Target, protein S100-B from Lates: MTDLETSMATIIAVFQKYSEREGDKHKLKKSELKDLLNDELPELMAHVKDQATLDSLMESLDTDGDAECDFQEFMTFISMVTVCCHEFFEHEDE

Starting antibody Fv, VH and VL: VH: QVQLVQSGAEVKKPGASVKVSCKASGYNFKTSEINWVRQAPGQGLEWMGWIFANIDFANYAQKVQGRVTMTADTSTSTAYMDLRSLRSDDTAVYYCAREDLLPIFIGGYGMDVWGQGTTVTVSS VL: DIVMTQTPLSLSVTPGQPASISCKSSQSLEDGSFFSDIYWYLQKPGQPPQLLIYEASKRASGVPDRFSGSGSGTDFTLKISRVEAEDVGIYYCMQDRFFPPTFGQGTKVEIK

The two are predicted to dock like this:
């Protein structure tokens, strides 16, 4: 058994948990995405300090402007956040 | 060998509860959903819900929402379906079926492995 | 819920002859992507269902190539090019694009 394979399945299952609420299960509506971010990524959301930053994040996840986030867009976001955390790019000589 | 083995037949009275088990073997239980599907005598298939063991979440068909709880135990690779407040129209064969979330490793999408079924009879 | 309507509900076939089963959805299942969320299952007498087709047209592992699926939008078809005795049973289509997943009412295939 591999932790990475289990993690991949968990990410898919979390996406499905929210996308199944209404409409096409392959897409997250903005309300579903907001719920996902708040309930599944609370530490990330604690770093979002104002509405303008939140609006920018939500807009970046809707790359084709249809007000929904598909799984590929969601994974692009997850990858972006994970890379930022791994690189410690804000870690300066402190 | 990949398989799902379910608990045995149950006879219940209206108002009782039933808990059906579904033990998985031969594959990675942690990468798959377990779906529950029932079939009343002489009738078609009816989807009831799914559970994924690694998240604290199961999703249920509206018809059974409020009366069903689906759980899983990764240490025993066993899924459970608990249906409460039984009615005569709950008489059916109950199947568990896996659906792998990582189909590249298992060979495809869909409910590809099914349990043998558990007959639940609700009679007054 | 999405209603899946199968026709015919019963089909009696001479061995070696083709069979065709239609499944229509109550609304379009066109997703605008490369995926179709249509599945076909066979339930042989006395057995649990088994997966035949996923993504409308792809055969599950171990399924003979005499089975083929097609369709898009609201209209889907399962074809058996030459029916064999082991193909007897009830065939179900299922959609899984819109929650909850829903099955058609089934098509019983018999050998005459």
């Amino acid at each position: 058994m591999t932790d990475l394979e289990t993690s991949m399945a968990t990410i898919i299952a979390v996406f499905q948990k929210y996308s199944e609420r209404e409409g096409d299960k392959h897409k997250l509506k903005k309300s579903e995405l907001k719920d996902l971010l708040n309930d599944e990524l609370p530490e990330l959301m604690a770093h979002v300090k104002d509405q303008a930053t939140l609006d920018s994040l939500m807009e970046s996840l809707d790359t084709d402007g249809d007000a929904e986030c598909d799984f590929q867009e969601f994974m692009t976001f997850i990858s972006m956040v994970t890379v930022c955390c791994h690189e410690f790019f804000e870690h300066e000589d402190e | 060998q990949v398989q799902l083995v379910q608990s045995g037949a149950e006879v219940k009275k209206p108002g009782a509860s039933v808990k059906v088990s579904c033990k998985a073997s031969g594959y990675n239980f942690k990468t798959s959903e377990i779906n529950w599907v029932r079939q009343a005598p002489g009738q078609g298939l009816e989807w009831m819900g799914w559970i994924f063991a690694n998240i604290d979440f199961a999703n249920y068909a509206q018809k059974v929402q409020g009366r069903v709880t689906m759980t899983a135990d990764t240490s025993t690779s066993t899924a459970y379906m608990d249906l409460r407040s039984l009615r005569s129209d709950d008489t059916a064969v109950y199947y568990c079926a896996r659906e792998d979330l990582l189909p590249i490793f298992i060979g495809g999408y869909g409910m590809d492995v099914w349990g043998q079924g558990t007959t639940v009879t609700v009679s007054s | 819920d999405i209603v899946m309507t199968q026709t015919p509900l019963s089909l009696s076939v001479t061995p070696g002859q083709p069979a065709s089963i239609s499944c229509k959805s109550s609304q379009s299942l066109e997703d605008g992507s490369f995926f179709s969320d249509i599945y076909w299952y066979l339930q042989k007498p006395g057995q649990p269902p088994q997966l035949l087709i996923y993504e409308a047209s792809k055969r599950a592992s171990g399924v003979p190539d005499r089975f083929s699926g097609s369709g898009s939008g609201t209209d889907f078809t399962l074809k058996i090019s030459r029916v064999e005795a082991e193909d007897v049973g009830i065939y179900y289509c299922m959609q899984d694009r819109f929650f909850p997943p829903t099955f058609g009412q089934g098509t019983k295939v018999e050998i005459k």

The site covers helical target residues from E5 to E20, along with M1 and the loop from G23 to H26. VH covers most of the helical surface, and VL meets E20 and the loop. Numbering is sequential along each chain, and binder residues carry a VH or VL label. Nothing here was made or tested, so all structures and binding effects are computed.

Step 1 edits VH L to P at position 102, in CDR-H3, where leucine packs against target E5, M8 and A9. Before this goes on an order sheet, is it expected to hurt binding?

Prediction: Yes, badly. No reliable pose emerges. Proline probably shortens the reach to the helix and constrains the loop.

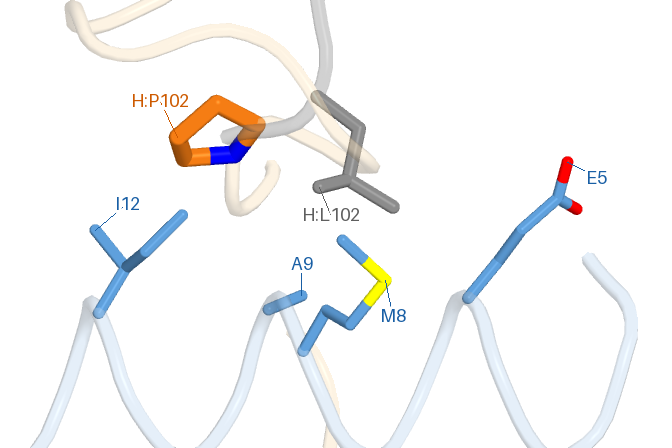
VH L to P at position 102 by target E5, M8, A9 and I12, with the old side chain gray, the new orange and the target blue. Throughout, dashed lines are the polar contacts of just the one model drawn; only those that persist from model to model count as bonds in the text.

Step 2 edits VH F to Y at position 57, a CDR-H2 residue resting on target K17. Should the variant bind less or more avidly?

Prediction: More avidly, and it becomes the working design. Tyrosine keeps K17 and also packs against and hydrogen-bonds to target E20, a likely benefit of its hydroxyl.

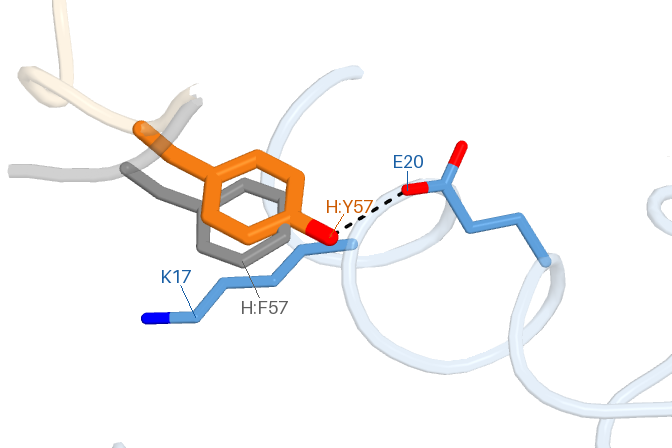
VH F to Y at position 57 by target K17 and E20.

Step 3 makes two CDR-L3 edits, VL R to K at position 97 and F to K at position 99. The arginine forms a salt bridge with target D24 and a backbone hydrogen bond with K25, while the phenylalanine lies against E20. Tighter or looser in the model?

Prediction: Much looser, with no dependable pose. Exchanging a ring for a charge is the more drastic edit, but this pair alone cannot assign blame.

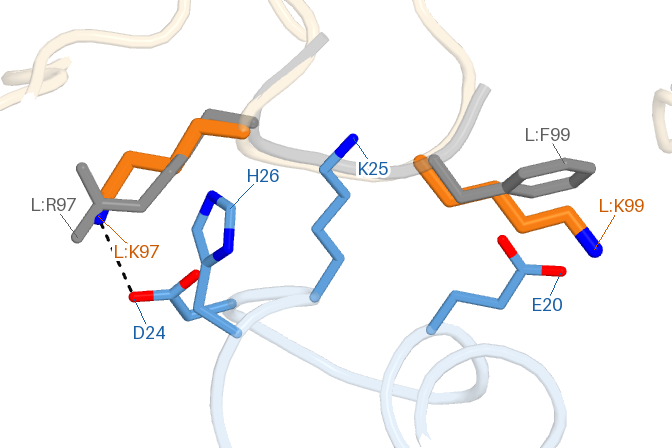
VL R to K at position 97 and F to K at position 99 by target E20 and D24 to H26.

Step 4 edits F to L at both VH position 52, which touches target A13 and Q16, and VL position 99, which touches E20. Is binding expected to suffer?

Prediction: Yes. VH L52 keeps only A13, while VL L99 spreads along target E20 to G23. VH Y57 loses its hydrogen bond to E20, and VH E33 comes near that like charge. These shifts may outweigh the new contacts, though neither edit is isolated.

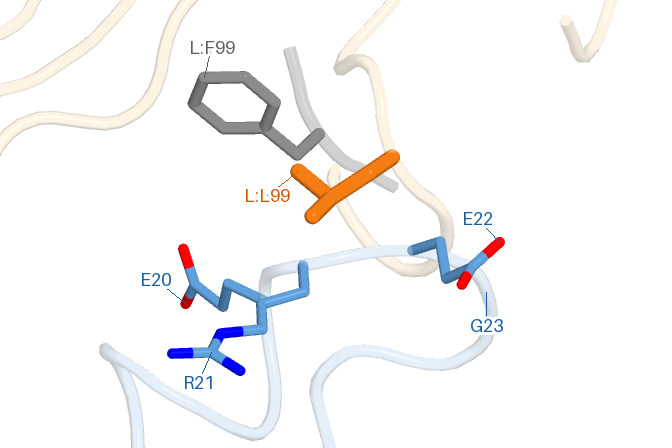
VL F to L at position 99 by target E20 to G23.

Step 5 edits VL R to H at position 97 and F to L at position 99, the partners of target D24 and E20. Less or more avid in the model?

Prediction: Far less avid, and no pose is trustworthy. Shorter, mostly neutral histidine may fail to replace the salt bridge, but the leucine could contribute too.

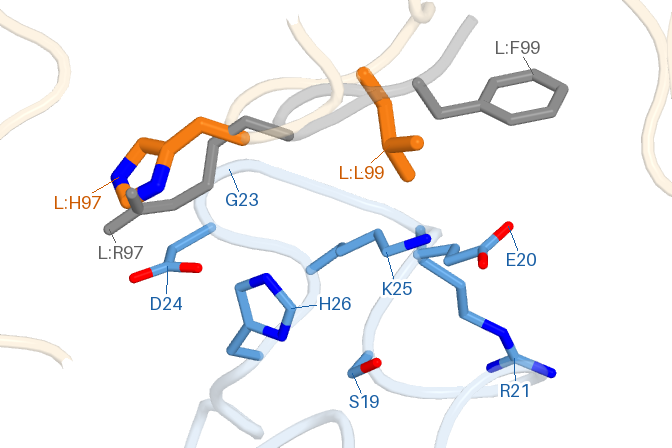
VL R to H at position 97 and F to L at position 99 by target E20, D24 and K25.

Step 6 edits VH Y to H at position 57, against target K17 and E20, and VL R to K at position 97, against D24 and K25. Is tighter or looser binding expected?

Prediction: Looser. VL K97 preserves the arginine's contacts. VH H57 still hydrogen-bonds to E20 but no longer packs on it, so the smaller ring is a plausible, unproven cause.

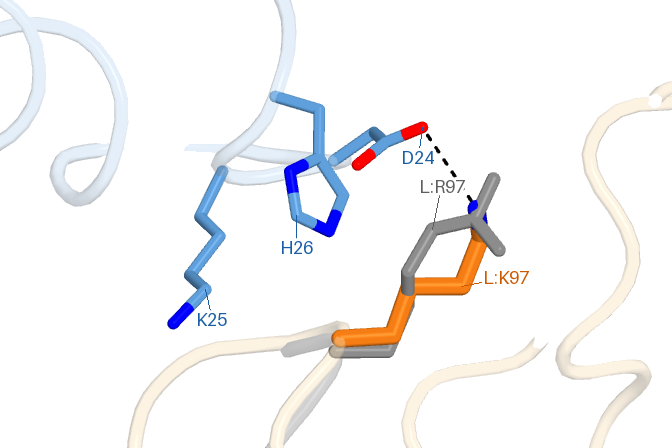
VL R to K at position 97 by target D24, K25 and H26.

Step 7 edits VL D to Y at position 96, where aspartate forms a salt bridge with target K25. Does the model show harm?

Prediction: No, it is essentially neutral, and the working design stands. Tyrosine packs on K25 and hydrogen-bonds to Q16, E20 and, through backbone, K25, perhaps offsetting the lost charge pair.

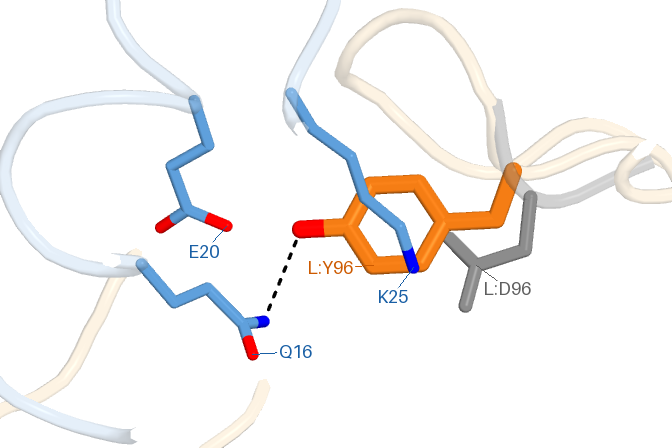
VL D to Y at position 96 by target Q16, E20 and K25.

Step 8 edits VL F to L at position 98, whose ring covers target G23 and D24. Should this bind less or more avidly?

Prediction: Less avidly. Leucine reaches only G23, and the hydrogen bond from VH Y57 to E20 disappears. A broad ring seems to suit this loop better.

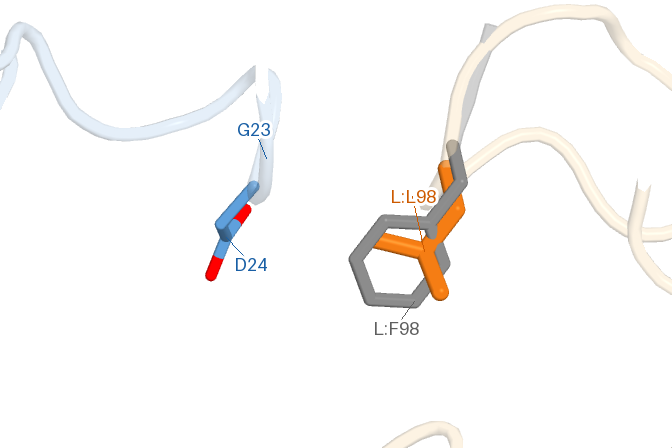
VL F to L at position 98 by target G23 and D24.

Step 9 edits VL F to Y at position 98, again over target G23 and D24. Tighter or looser in the model?

Prediction: Neither, really, so phenylalanine stays. Tyrosine covers the same residues, and its hydroxyl finds no evident target partner.

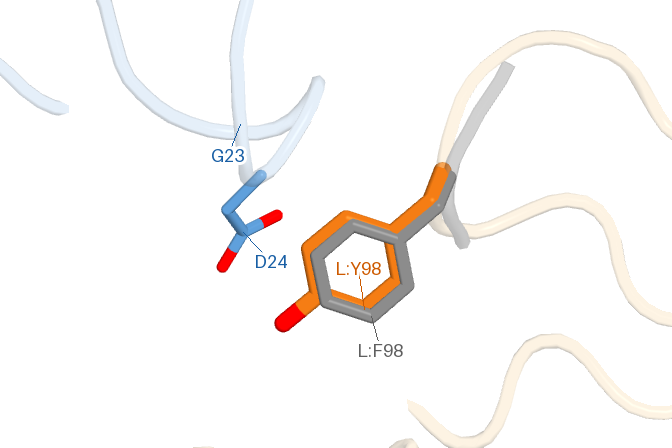
VL F to Y at position 98 by target G23 and D24.

Step 10 edits VH W to H at position 50, in CDR-H2, where tryptophan packs on and hydrogen-bonds to target E20. Is this expected to hurt?

Prediction: No, it helps, and joins the working design. Histidine gives up the packing but keeps the hydrogen bond, while VH I55 gains contact with K17. A compact polar ring may fit better beside the carboxylate.

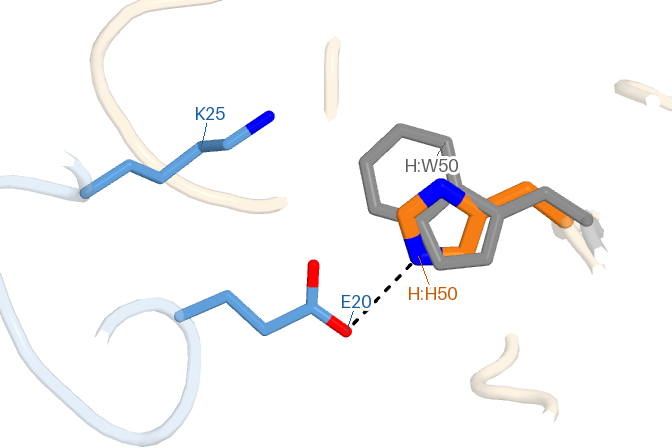
VH W to H at position 50 by target E20 and K25.

Step 11 edits VH I to T at position 55 and L to F at position 102. The isoleucine sits on target A13, V14 and K17, and the leucine on E5, M8 and A9. Less or more avid in the model?

Prediction: Far less avid, without a credible pose. Threonine may offer too little nonpolar surface, or phenylalanine too much bulk; the two cannot be separated here.

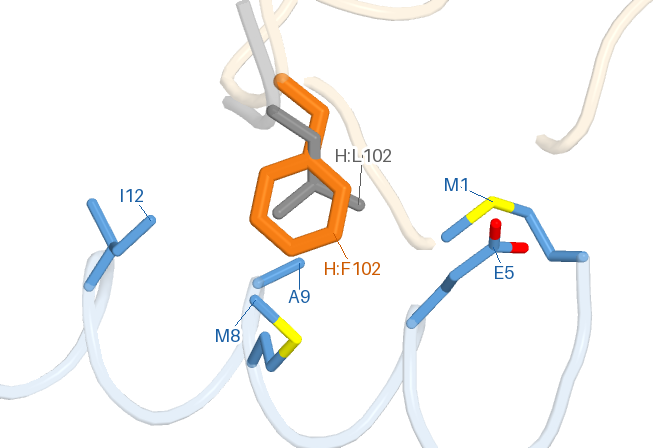
VH L to F at position 102 by target E5, M8, A9 and I12.

Step 12 edits only VH I to E at position 55, over target A13, V14 and K17. Is tighter or looser binding expected?

Prediction: Much looser, and the pose is uncertain. Although K17 is nearby, burying a carboxylate against alanine and valine is probably costly.

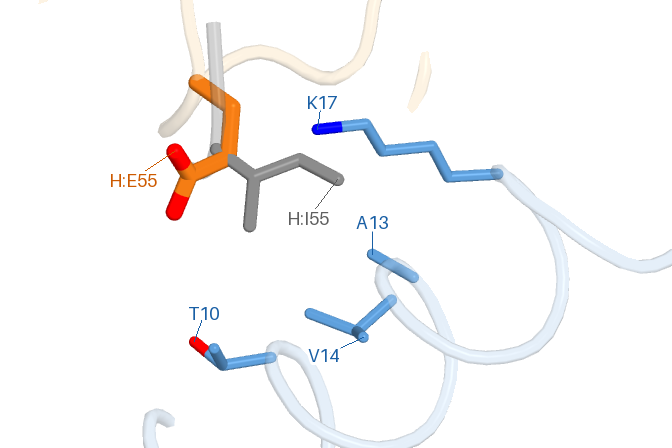
VH I to E at position 55, overlaid on the working design's pose, by target T10, A13, V14 and K17.

Step 13 revisits VL F to Y at position 98, over target G23 and D24, now with VH H50 present. Does modelled binding suffer?

Prediction: No, it is about level, and the edit is not kept. The contacts persist, suggesting that the ring is what matters.

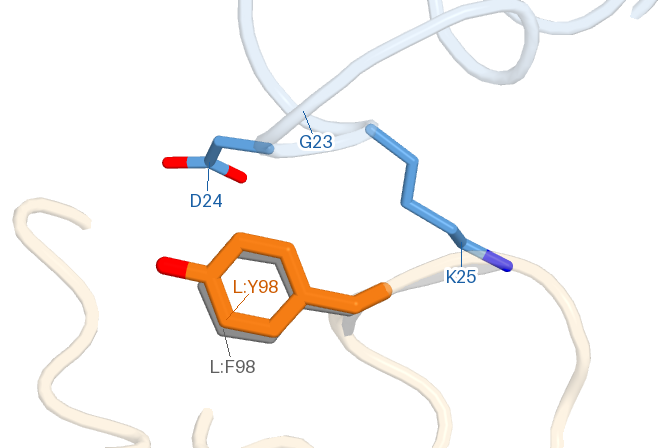
VL F to Y at position 98 by target G23, D24 and K25.

Step 14 edits VL D to N at position 31, a CDR-L1 residue that only grazes target H26. Should it bind less or more avidly?

Prediction: About equally, so aspartate remains. Asparagine makes no stable target contact, and the position seems peripheral.

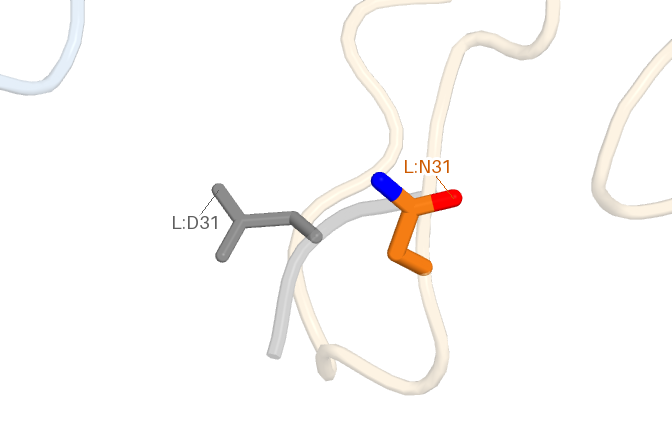
VL D to N at position 31, with the old binder overlaid on the new pose and no target residue near enough to draw.

Step 15 edits VL D to E at position 96, the salt-bridge partner of target K25. Tighter or looser in the model?

Prediction: Neither, and the working design is unchanged. Glutamate keeps the bridge and adds a backbone hydrogen bond to K25. The flexible lysine can probably accommodate either length.

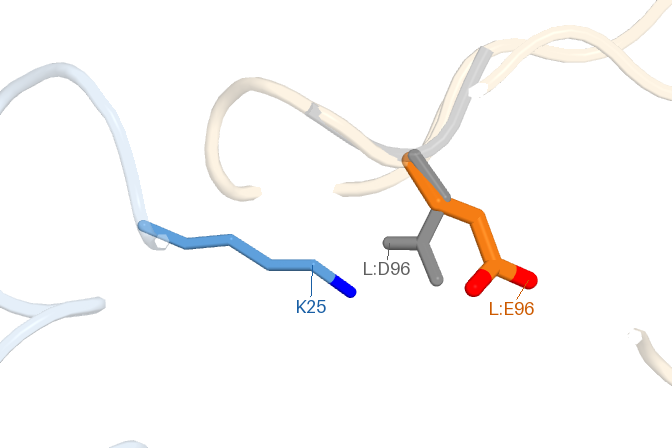
VL D to E at position 96 by target K25.

Step 16 makes a single edit, VL R to K at position 97, where arginine engages target D24, K25 and H26. Is harm expected?

Prediction: No, it is essentially neutral, and arginine stays. Lysine loses H26 but retains the salt bridge and backbone hydrogen bond. This points to the accompanying edits in steps 3 and 6, although those designs still had VH W50.

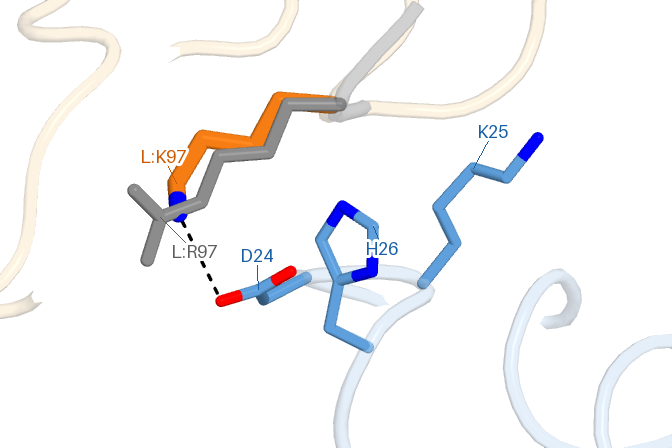
VL R to K at position 97 by target D24, K25 and H26.

Step 17 edits VH K to L at position 30 and E to F at position 33, both in CDR-H1. The old residues just brush target A9 and Q16, respectively. Less or more avid in the model?

Prediction: More avid, and both edits are kept. VH L30 packs on target M1 and T6, and VH F33 on Q16, while neighboring contacts shift. Replacing loosely engaged charges with nonpolar surface probably helps, but neither edit can take sole credit.

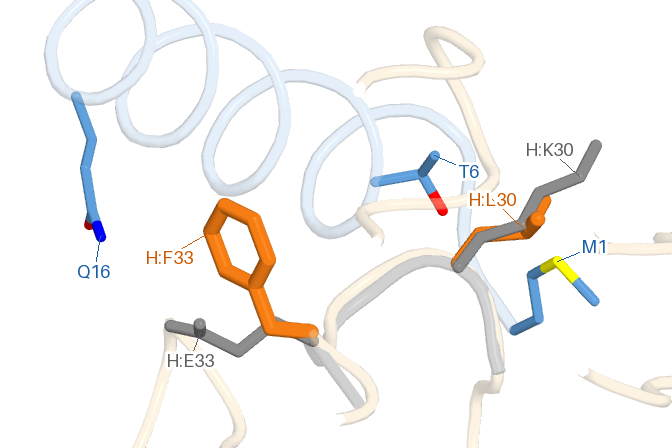
VH K to L at position 30 and E to F at position 33 by target M1, T6 and Q16.

This is the best design overall, carrying VH L30, F33, H50 and Y57 with VL unchanged. It is predicted to bind far better than the start, with moderate confidence in the interface.

Final sequence: VH: QVQLVQSGAEVKKPGASVKVSCKASGYNFLTSFINWVRQAPGQGLEWMGHIFANIDYANYAQKVQGRVTMTADTSTSTAYMDLRSLRSDDTAVYYCAREDLLPIFIGGYGMDVWGQGTTVTVSS VL: DIVMTQTPLSLSVTPGQPASISCKSSQSLEDGSFFSDIYWYLQKPGQPPQLLIYEASKRASGVPDRFSGSGSGTDFTLKISRVEAEDVGIYYCMQDRFFPPTFGQGTKVEIK

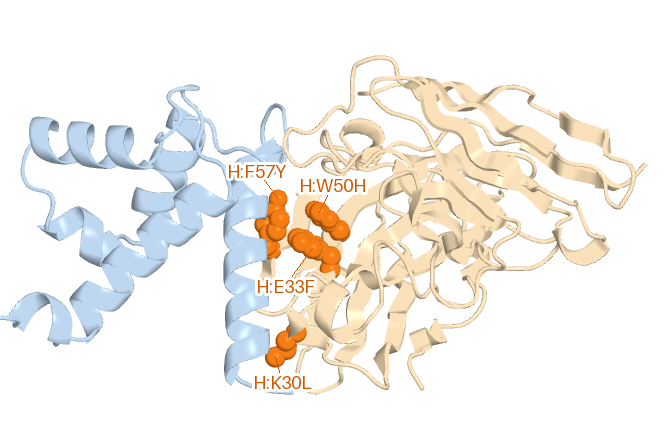
The final complex, with the target pale blue, the binder pale orange and the edited side chains as orange spheres.

Against this target, the predictions favor nonpolar cover for the helix from M8 to V14, supplied by VH F52, I55, L101 and L102, with VH L30 and F33 together extending the packing to M1, T6 and Q16. Target E20 suits hydrogen-bond donors, here VH H50, Y57 and N59, with VL F99 alongside. The target loop suits an aromatic ring at VL position 98 and arginine or lysine at VL position 97, opposite D24. VL positions 31 and 96 tolerate the edits tried.

The predictions argue against proline at VH position 102, an acid at VH position 55 and leucine at VL position 98. Replacing the ring at VL position 99 also looks risky, though that evidence comes only from paired edits.